Engineer: The target is a Soul heme-binding protein from Flavobacteriales.

Its sequence: MNSKTLFSTLLITSFMLSFSQSYESHKYETLFSDDNFEVRNYEPVLKAKTYSEKGSNDNFGKLFRYISGYNEKNQKISMTTPVYMKEENEKLMMEFVLPSKFSLENVSQPLSGQVEIYEDRGGLYASVRYSGYSNSSKRNKHRKLLIEKLKELDINPLGDFLYLSYDSPYKFYNRRNEVVVAIKDFEKDN

The starting minibinder, 66 residues long: MKKFKIIEVTIEVNGEEYEFYFIKEGNKIIAVISGDGPPFLDKEYETLEEAIKERKELIKKELEEE

Predicted starting complex, target first:
Amino acid sequence: MNSKTLFSTLLITSFMLSFSQSYESHKYETLFSDDNFEVRNYEPVLKAKTYSEKGSNDNFGKLFRYISGYNEKNQKISMTTPVYMKEENEKLMMEFVLPSKFSLENVSQPLSGQVEIYEDRGGLYASVRYSGYSNSSKRNKHRKLLIEKLKELDINPLGDFLYLSYDSPYKFYNRRNEVVVAIKDFEKDN
Amino acid sequence: MKKFKIIEVTIEVNGEEYEFYFIKEGNKIIAVISGDGPPFLDKEYETLEEAIKERKELIKKELEEE
Repeated sequence: MNSKTLFSTLLITSFMLSFSQSYESHKYETLFSDDNFEVRNYEPVLKAKTYSEKGSNDNFGKLFRYISGYNEKNQKISMTTPVYMKEENEKLMMEFVLPSKFSLENVSQPLSGQVEIYEDRGGLYASVRYSGYSNSSKRNKHRKLLIEKLKELDINPLGDFLYLSYDSPYKFYNRRNEVVVAIKDFEKDN
Repeated sequence: MKKFKIIEVTIEVNGEEYEFYFIKEGNKIIAVISGDGPPFLDKEYETLEEAIKERKELIKKELEEE
């Protein structure tokens, strides 16, 4: 095996990894992993958030216009993963993670009063991953599985469950969906 | 900045409902996003019917890969 062969192999592997990670992701450290369940410590990140009433959901449209230039600087903002969603008090919520190069000081403010920029402080979350195209049935099933796992571990969830999506609608295989919830404390030896 | 319309469509496959957002510019569908996924602007359709047909085919394909 010569150095040219090894170099070519590394180039192909590097290209494949770059292609599979075309969008920046919300960064976290995995503290515990068991099958499709994880406990994570998320880094702080900026998010763009919006709400819609049930029956008139335009959350994606509002956030998409914002990152496409409907903001004070007419700036196109790169998409990231995941997209965050939840249902809250008869309203539907969606959040886009903003690229890590932005801060509250340099980010372009929305022109829409319905879009809010805020800093998510991150912290401890529990997650359950599931595959395929997501739907209401799968979301409900995996939320229940996350609740059951947390009870087994004697961990109390804090706040609402969030649903995360990572993939292009054209990727029909190995899709990554997650349900997550904030938790207060976690120690590896517990 | 161009004007976009967002159309939410529910597509049924094998008794399960899936939500998608289609981005419309004029009479064309210039992108499709799953109801809970990040946007990807990598394919255009001449009609909504074509976009819906492909969505059904991709969902069926995923179900077969399971």

What is the site like?

Analyst: It is rich in aromatics, with the target's helical F60 and F64 and loops carrying Y133, Y170 and F172. All structures and outcomes here are computed predictions, untested by experiment.

Engineer: What does F to I at position 40 do?

Analyst: The binder's loop residue F40 lies against target Y23, D167, S168 and P169. The swap ranks level with the parent, meaning the best design so far, and is not kept. Isoleucine touches target P169 and Y170, perhaps offsetting the lost contacts.

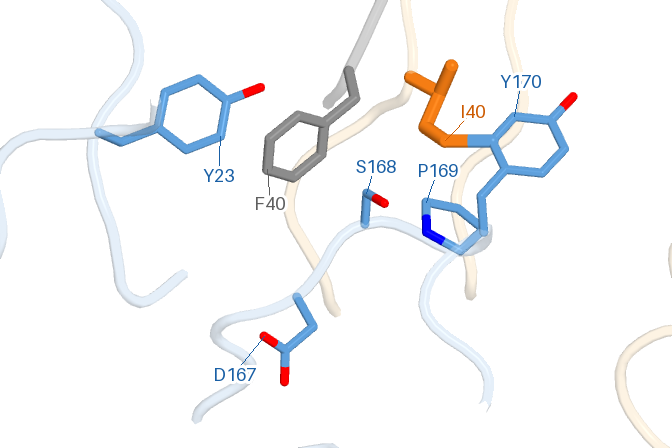
F to I at position 40, with the old side chain gray, the new one orange, and target residues including Y23, P169 and Y170 blue. Dashes in these pictures mark polar contacts in a single prediction; the text follows the consensus of the predictions, so the two can differ.

Engineer: And E to R at position 17 with F to M at position 40?

Analyst: Strand residue E17 grazes target N135, while F40 has those same loop contacts. Again the ranking hardly moves. Arginine also grazes N135, and methionine only brushes target F19 and S168, suggesting the ring is dispensable.

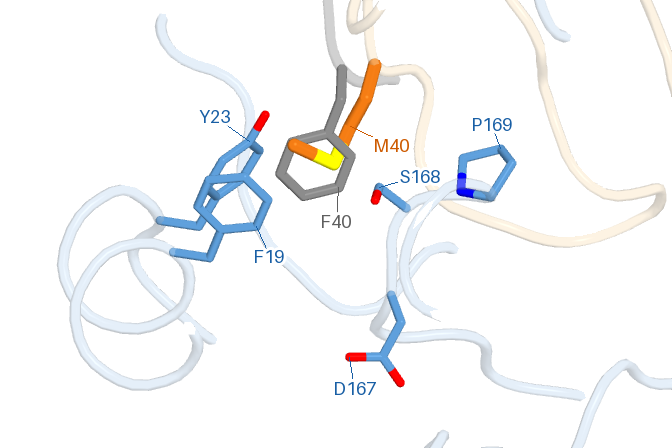
F to M at position 40, with target F19, Y23 and S168.

Engineer: What about Y to H at position 21 and E to D at position 62?

Analyst: Y21, on the binder's second strand, hydrogen-bonds to target N57 and touches F60. Its helical E62 meets target G132, Y133 and F172. The modelled interface improves, and both swaps carry forward. Histidine retains F60, while the shorter aspartate hydrogen-bonds to the backbone of Y133. That bond may help, but neither swap is tested alone.

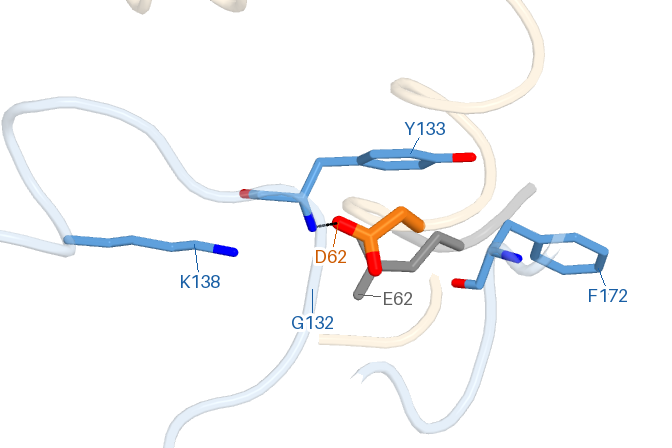
E to D at position 62, with target G132, Y133 and F172.

Engineer: Then H to Y at position 21 with I to L at position 33?

Analyst: Both binder strand residues rest on target F60. This trial ranks worse. Tyrosine regains its bond to target N57 and leucine adds P169, but binder E16 and D36 lose contacts. The cost could come from either swap.

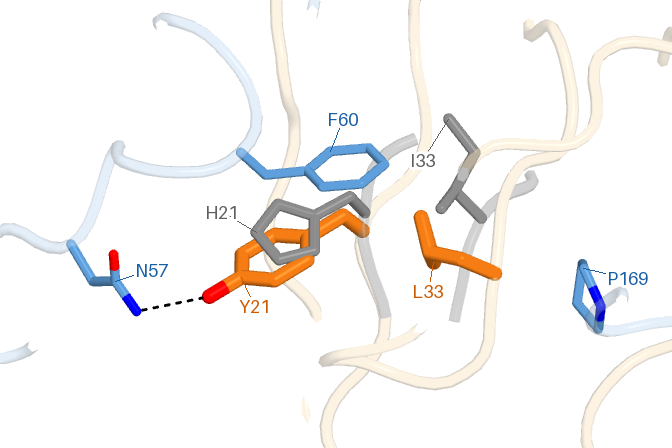
H to Y at position 21 and I to L at position 33, with target N57, F60 and P169.

Engineer: How does R to M at position 55 fare?

Analyst: R55, on the binder's helix, leans on target Y170. The swap is predicted to strengthen binding and joins the parent. Methionine keeps that contact, and binder V32 now meets Y170 too. An uncharged, flexible chain probably suits this aromatic patch better.

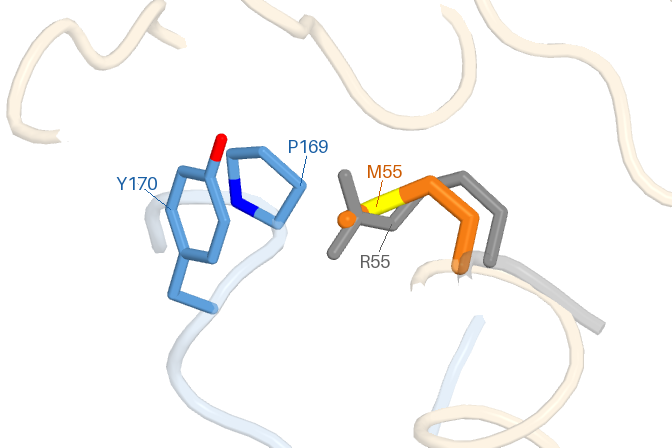
R to M at position 55, with target P169 and Y170.

Engineer: And P to F at position 39?

Analyst: This loop proline nestles against target F60, F64 and M79, and its backbone hydrogen-bonds to Y23. The modelled interface deteriorates. Phenylalanine instead meets target T81, Y166, D167 and S168, probably being too bulky for proline's place.

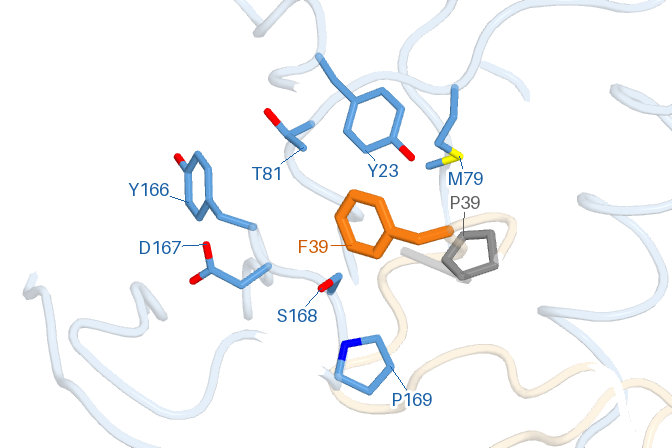
P to F at position 39, with target Y23, M79, T81 and Y166.

Engineer: What about D to A at position 36?

Analyst: In the parent, this loop aspartate touches target M85 and M94. Predicted binding is essentially unchanged, so D36 stays. Alanine keeps both and adds target V83, suggesting the charge is unnecessary.

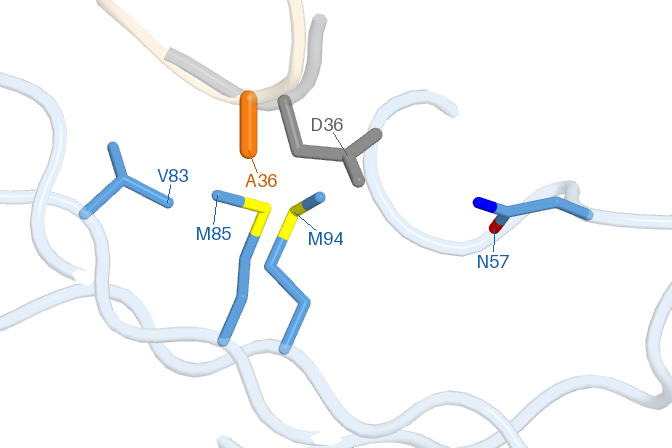
D to A at position 36, with target V83, M85 and M94.

Engineer: And E to N at position 66?

Analyst: The binder's terminal glutamate forms a salt bridge with target K138. The trial ranks about the same, leaving the parent in place. Asparagine finds no lasting partner, so that bridge seems to contribute little.

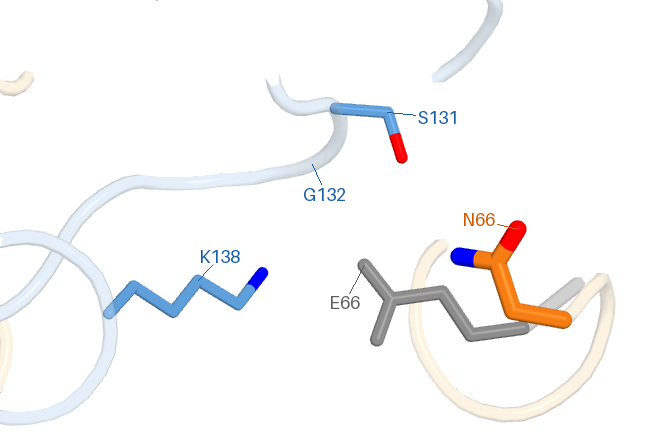
E to N at position 66, with target S131, G132 and K138.

Engineer: What happens with F to L at position 20 and I to V at position 33?

Analyst: From the binder's strands, F20 contacts target Y133 and I33 contacts target F60. Together the swaps are predicted to weaken binding. Valine holds F60, but leucine lets go of Y133, and binder M55 moves from target Y170 to Y133 and P169. Lost aromatic packing is a plausible cause, though it is not isolated.

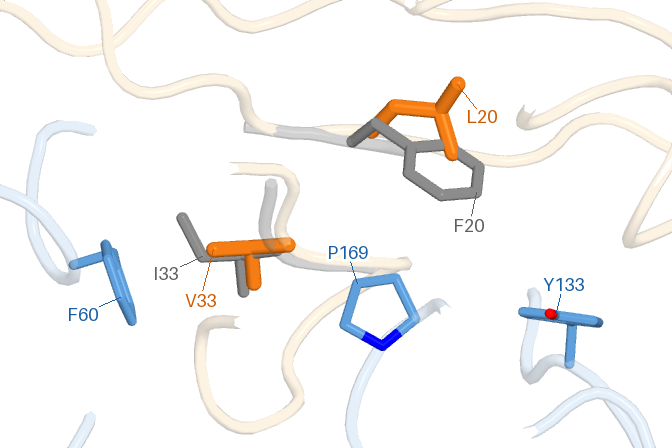
F to L at position 20 and I to V at position 33, with target F60, Y133 and P169.

Engineer: And Y to R at position 18 with I to A at position 59?

Analyst: Strand residue Y18 and helix residue I59 both touch target Y133, and Y18 also hydrogen-bonds to target N135. The pair ranks far worse, and the binder shifts position. Both new residues meet target F172, and arginine, still touching Y133, lies near target R175. Charge repulsion and reduced hydrophobic bulk may both contribute.

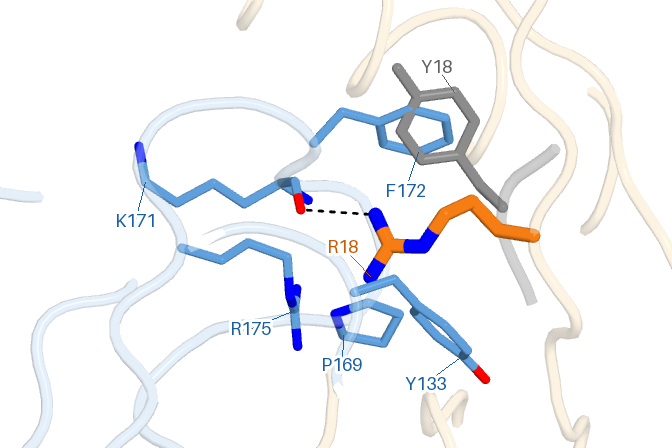
Y to R at position 18, with the old binder overlaid on the new pose beside target Y133, F172 and R175.

Engineer: How about P to E at position 38 and P to S at position 39?

Analyst: Loop residue P38 touches target M79, V83, Y166 and D167, while its neighbour P39 meets target Y23, F60, F64 and M79. The modelled interface deteriorates sharply. The binder moves, and neither replacement holds a contact. Flexible, polar residues probably sacrifice both loop shape and nonpolar fit.

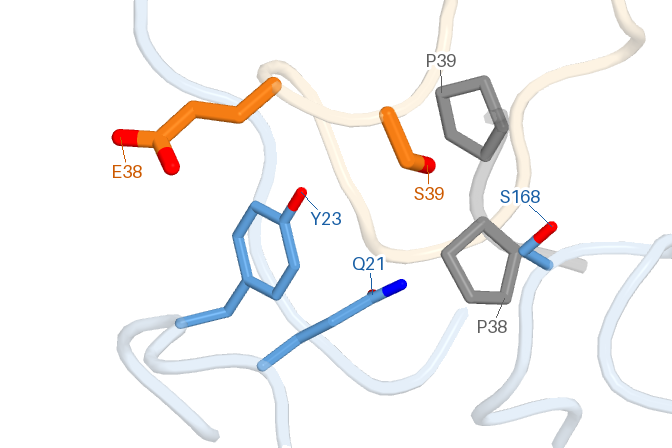
P to E at position 38 and P to S at position 39, with the old binder overlaid on the new pose beside target Q21, Y23 and S168.

Engineer: And I to Q at position 33 with F to D at position 40?

Analyst: The parent's I33 touches target F60, and its F40 touches target Y23 and S168. This ranks far better and becomes the parent. Glutamine stays on F60, joined by binder I6 and H21. Aspartate hydrogen-bonds to target S168 and lies against P169 and Y170. Either the fuller packing or the new bond could explain the gain.

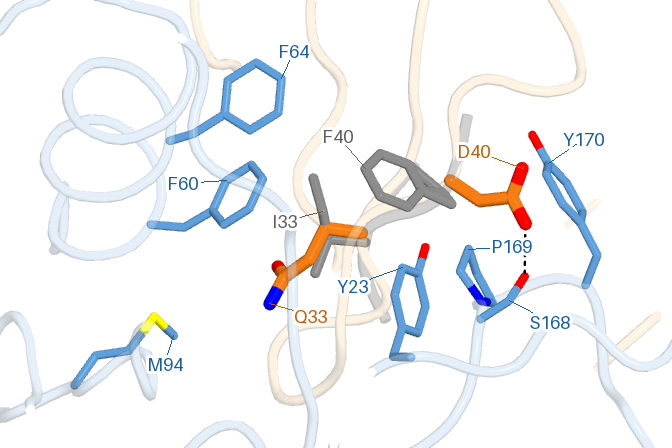
I to Q at position 33 and F to D at position 40, with target F60, S168, P169 and Y170.

Engineer: What about S to E at position 34 and I to V at position 52?

Analyst: Loop residue S34 touches target Y133 and P169 and hydrogen-bonds to R175. The binder's helical I52 has no consistent target contact. The swaps are predicted to weaken binding greatly. Glutamate forms a salt bridge with R175 and bonds to the backbone of target S134, yet binder F20 loses Y133. The longer chain may crowd that patch, though valine could also matter.

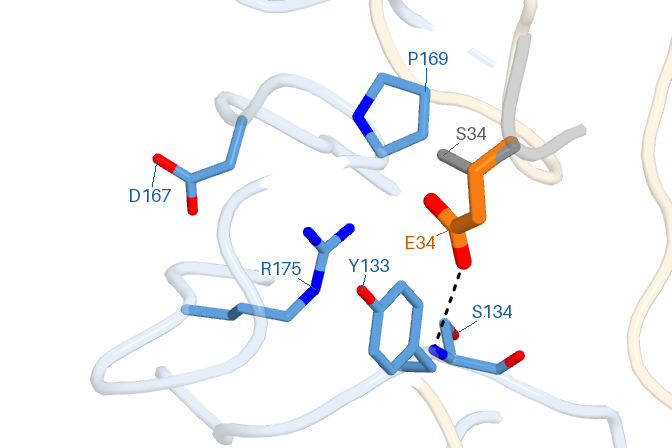
S to E at position 34, with target Y133, S134 and R175.

Engineer: And S to E at position 34 paired with I to V at position 23?

Analyst: S34 starts as before, and strand residue I23 touches target F60 and F64. The design ranks worse. Valine keeps both contacts and glutamate bridges to target R175, but binder F20 again loses target Y133, and binder D40 loses its hydrogen bond. The repetition casts suspicion on glutamate without isolating it.

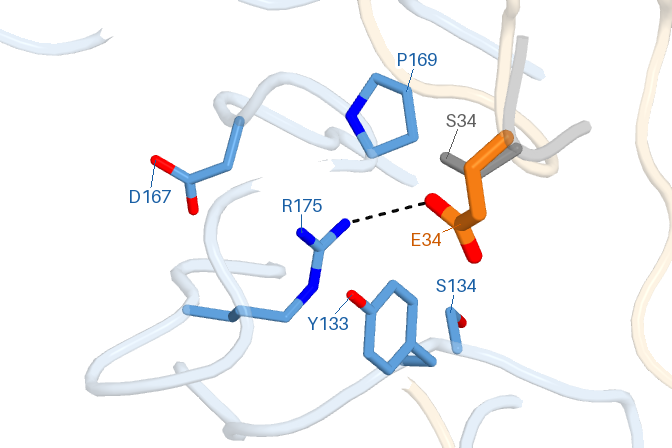
S to E at position 34, with target Y133, P169 and R175.

Engineer: What do E to A at position 17 and D to G at position 40 do?

Analyst: Binder E17 skims target N135, while D40 bonds to target S168 and touches P169 and Y170. The ranking holds steady, so the parent stays. Alanine and glycine only brush those partners, but binder L41 and D42 gain contacts that may compensate. Aspartate therefore seems inessential here.

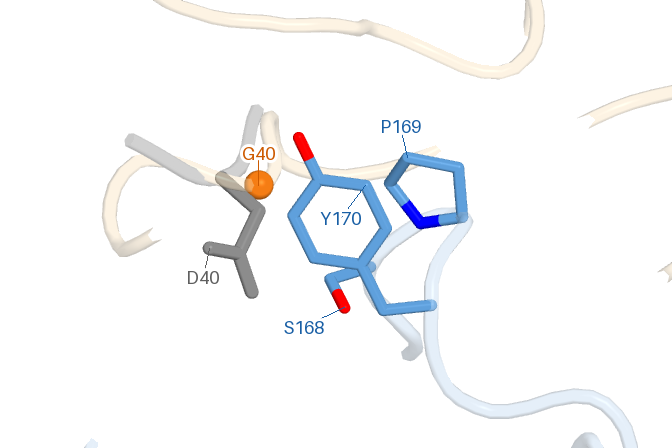
D to G at position 40, with target S168, P169 and Y170.

Engineer: Which design is best overall?

Analyst: The one carrying H21, Q33, D40, M55 and D62. It ranks far better than the start, and its interface is predicted with confidence.

Its sequence: MKKFKIIEVTIEVNGEEYEFHFIKEGNKIIAVQSGDGPPDLDKEYETLEEAIKEMKELIKKDLEEE

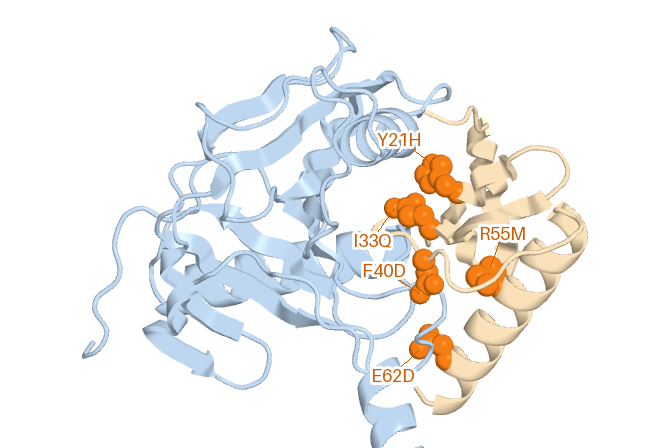
The whole final complex, with the target pale blue, the binder pale orange and the changed side chains as orange spheres.

Engineer: So what does this target want from a binder?

Analyst: The predictions favor aromatics at binder positions 18 and 20 and a hydrophobic residue at 59 around target Y133, prolines at 38 and 39 near target M79, and methionine over arginine at 55 against target Y170. Binder H21 and Q33 cover target F60, while D62 and D40 hydrogen-bond to target loops. Much of this evidence comes from paired swaps, with only M55 and P39 supported individually.

Binder positions 17, 36, 40 and 66 appear tolerant. The predictions argue against replacing the prolines with bulky or polar residues, placing a positive charge near target R175, or putting glutamate at 34, where the new salt bridge comes with lost aromatic packing.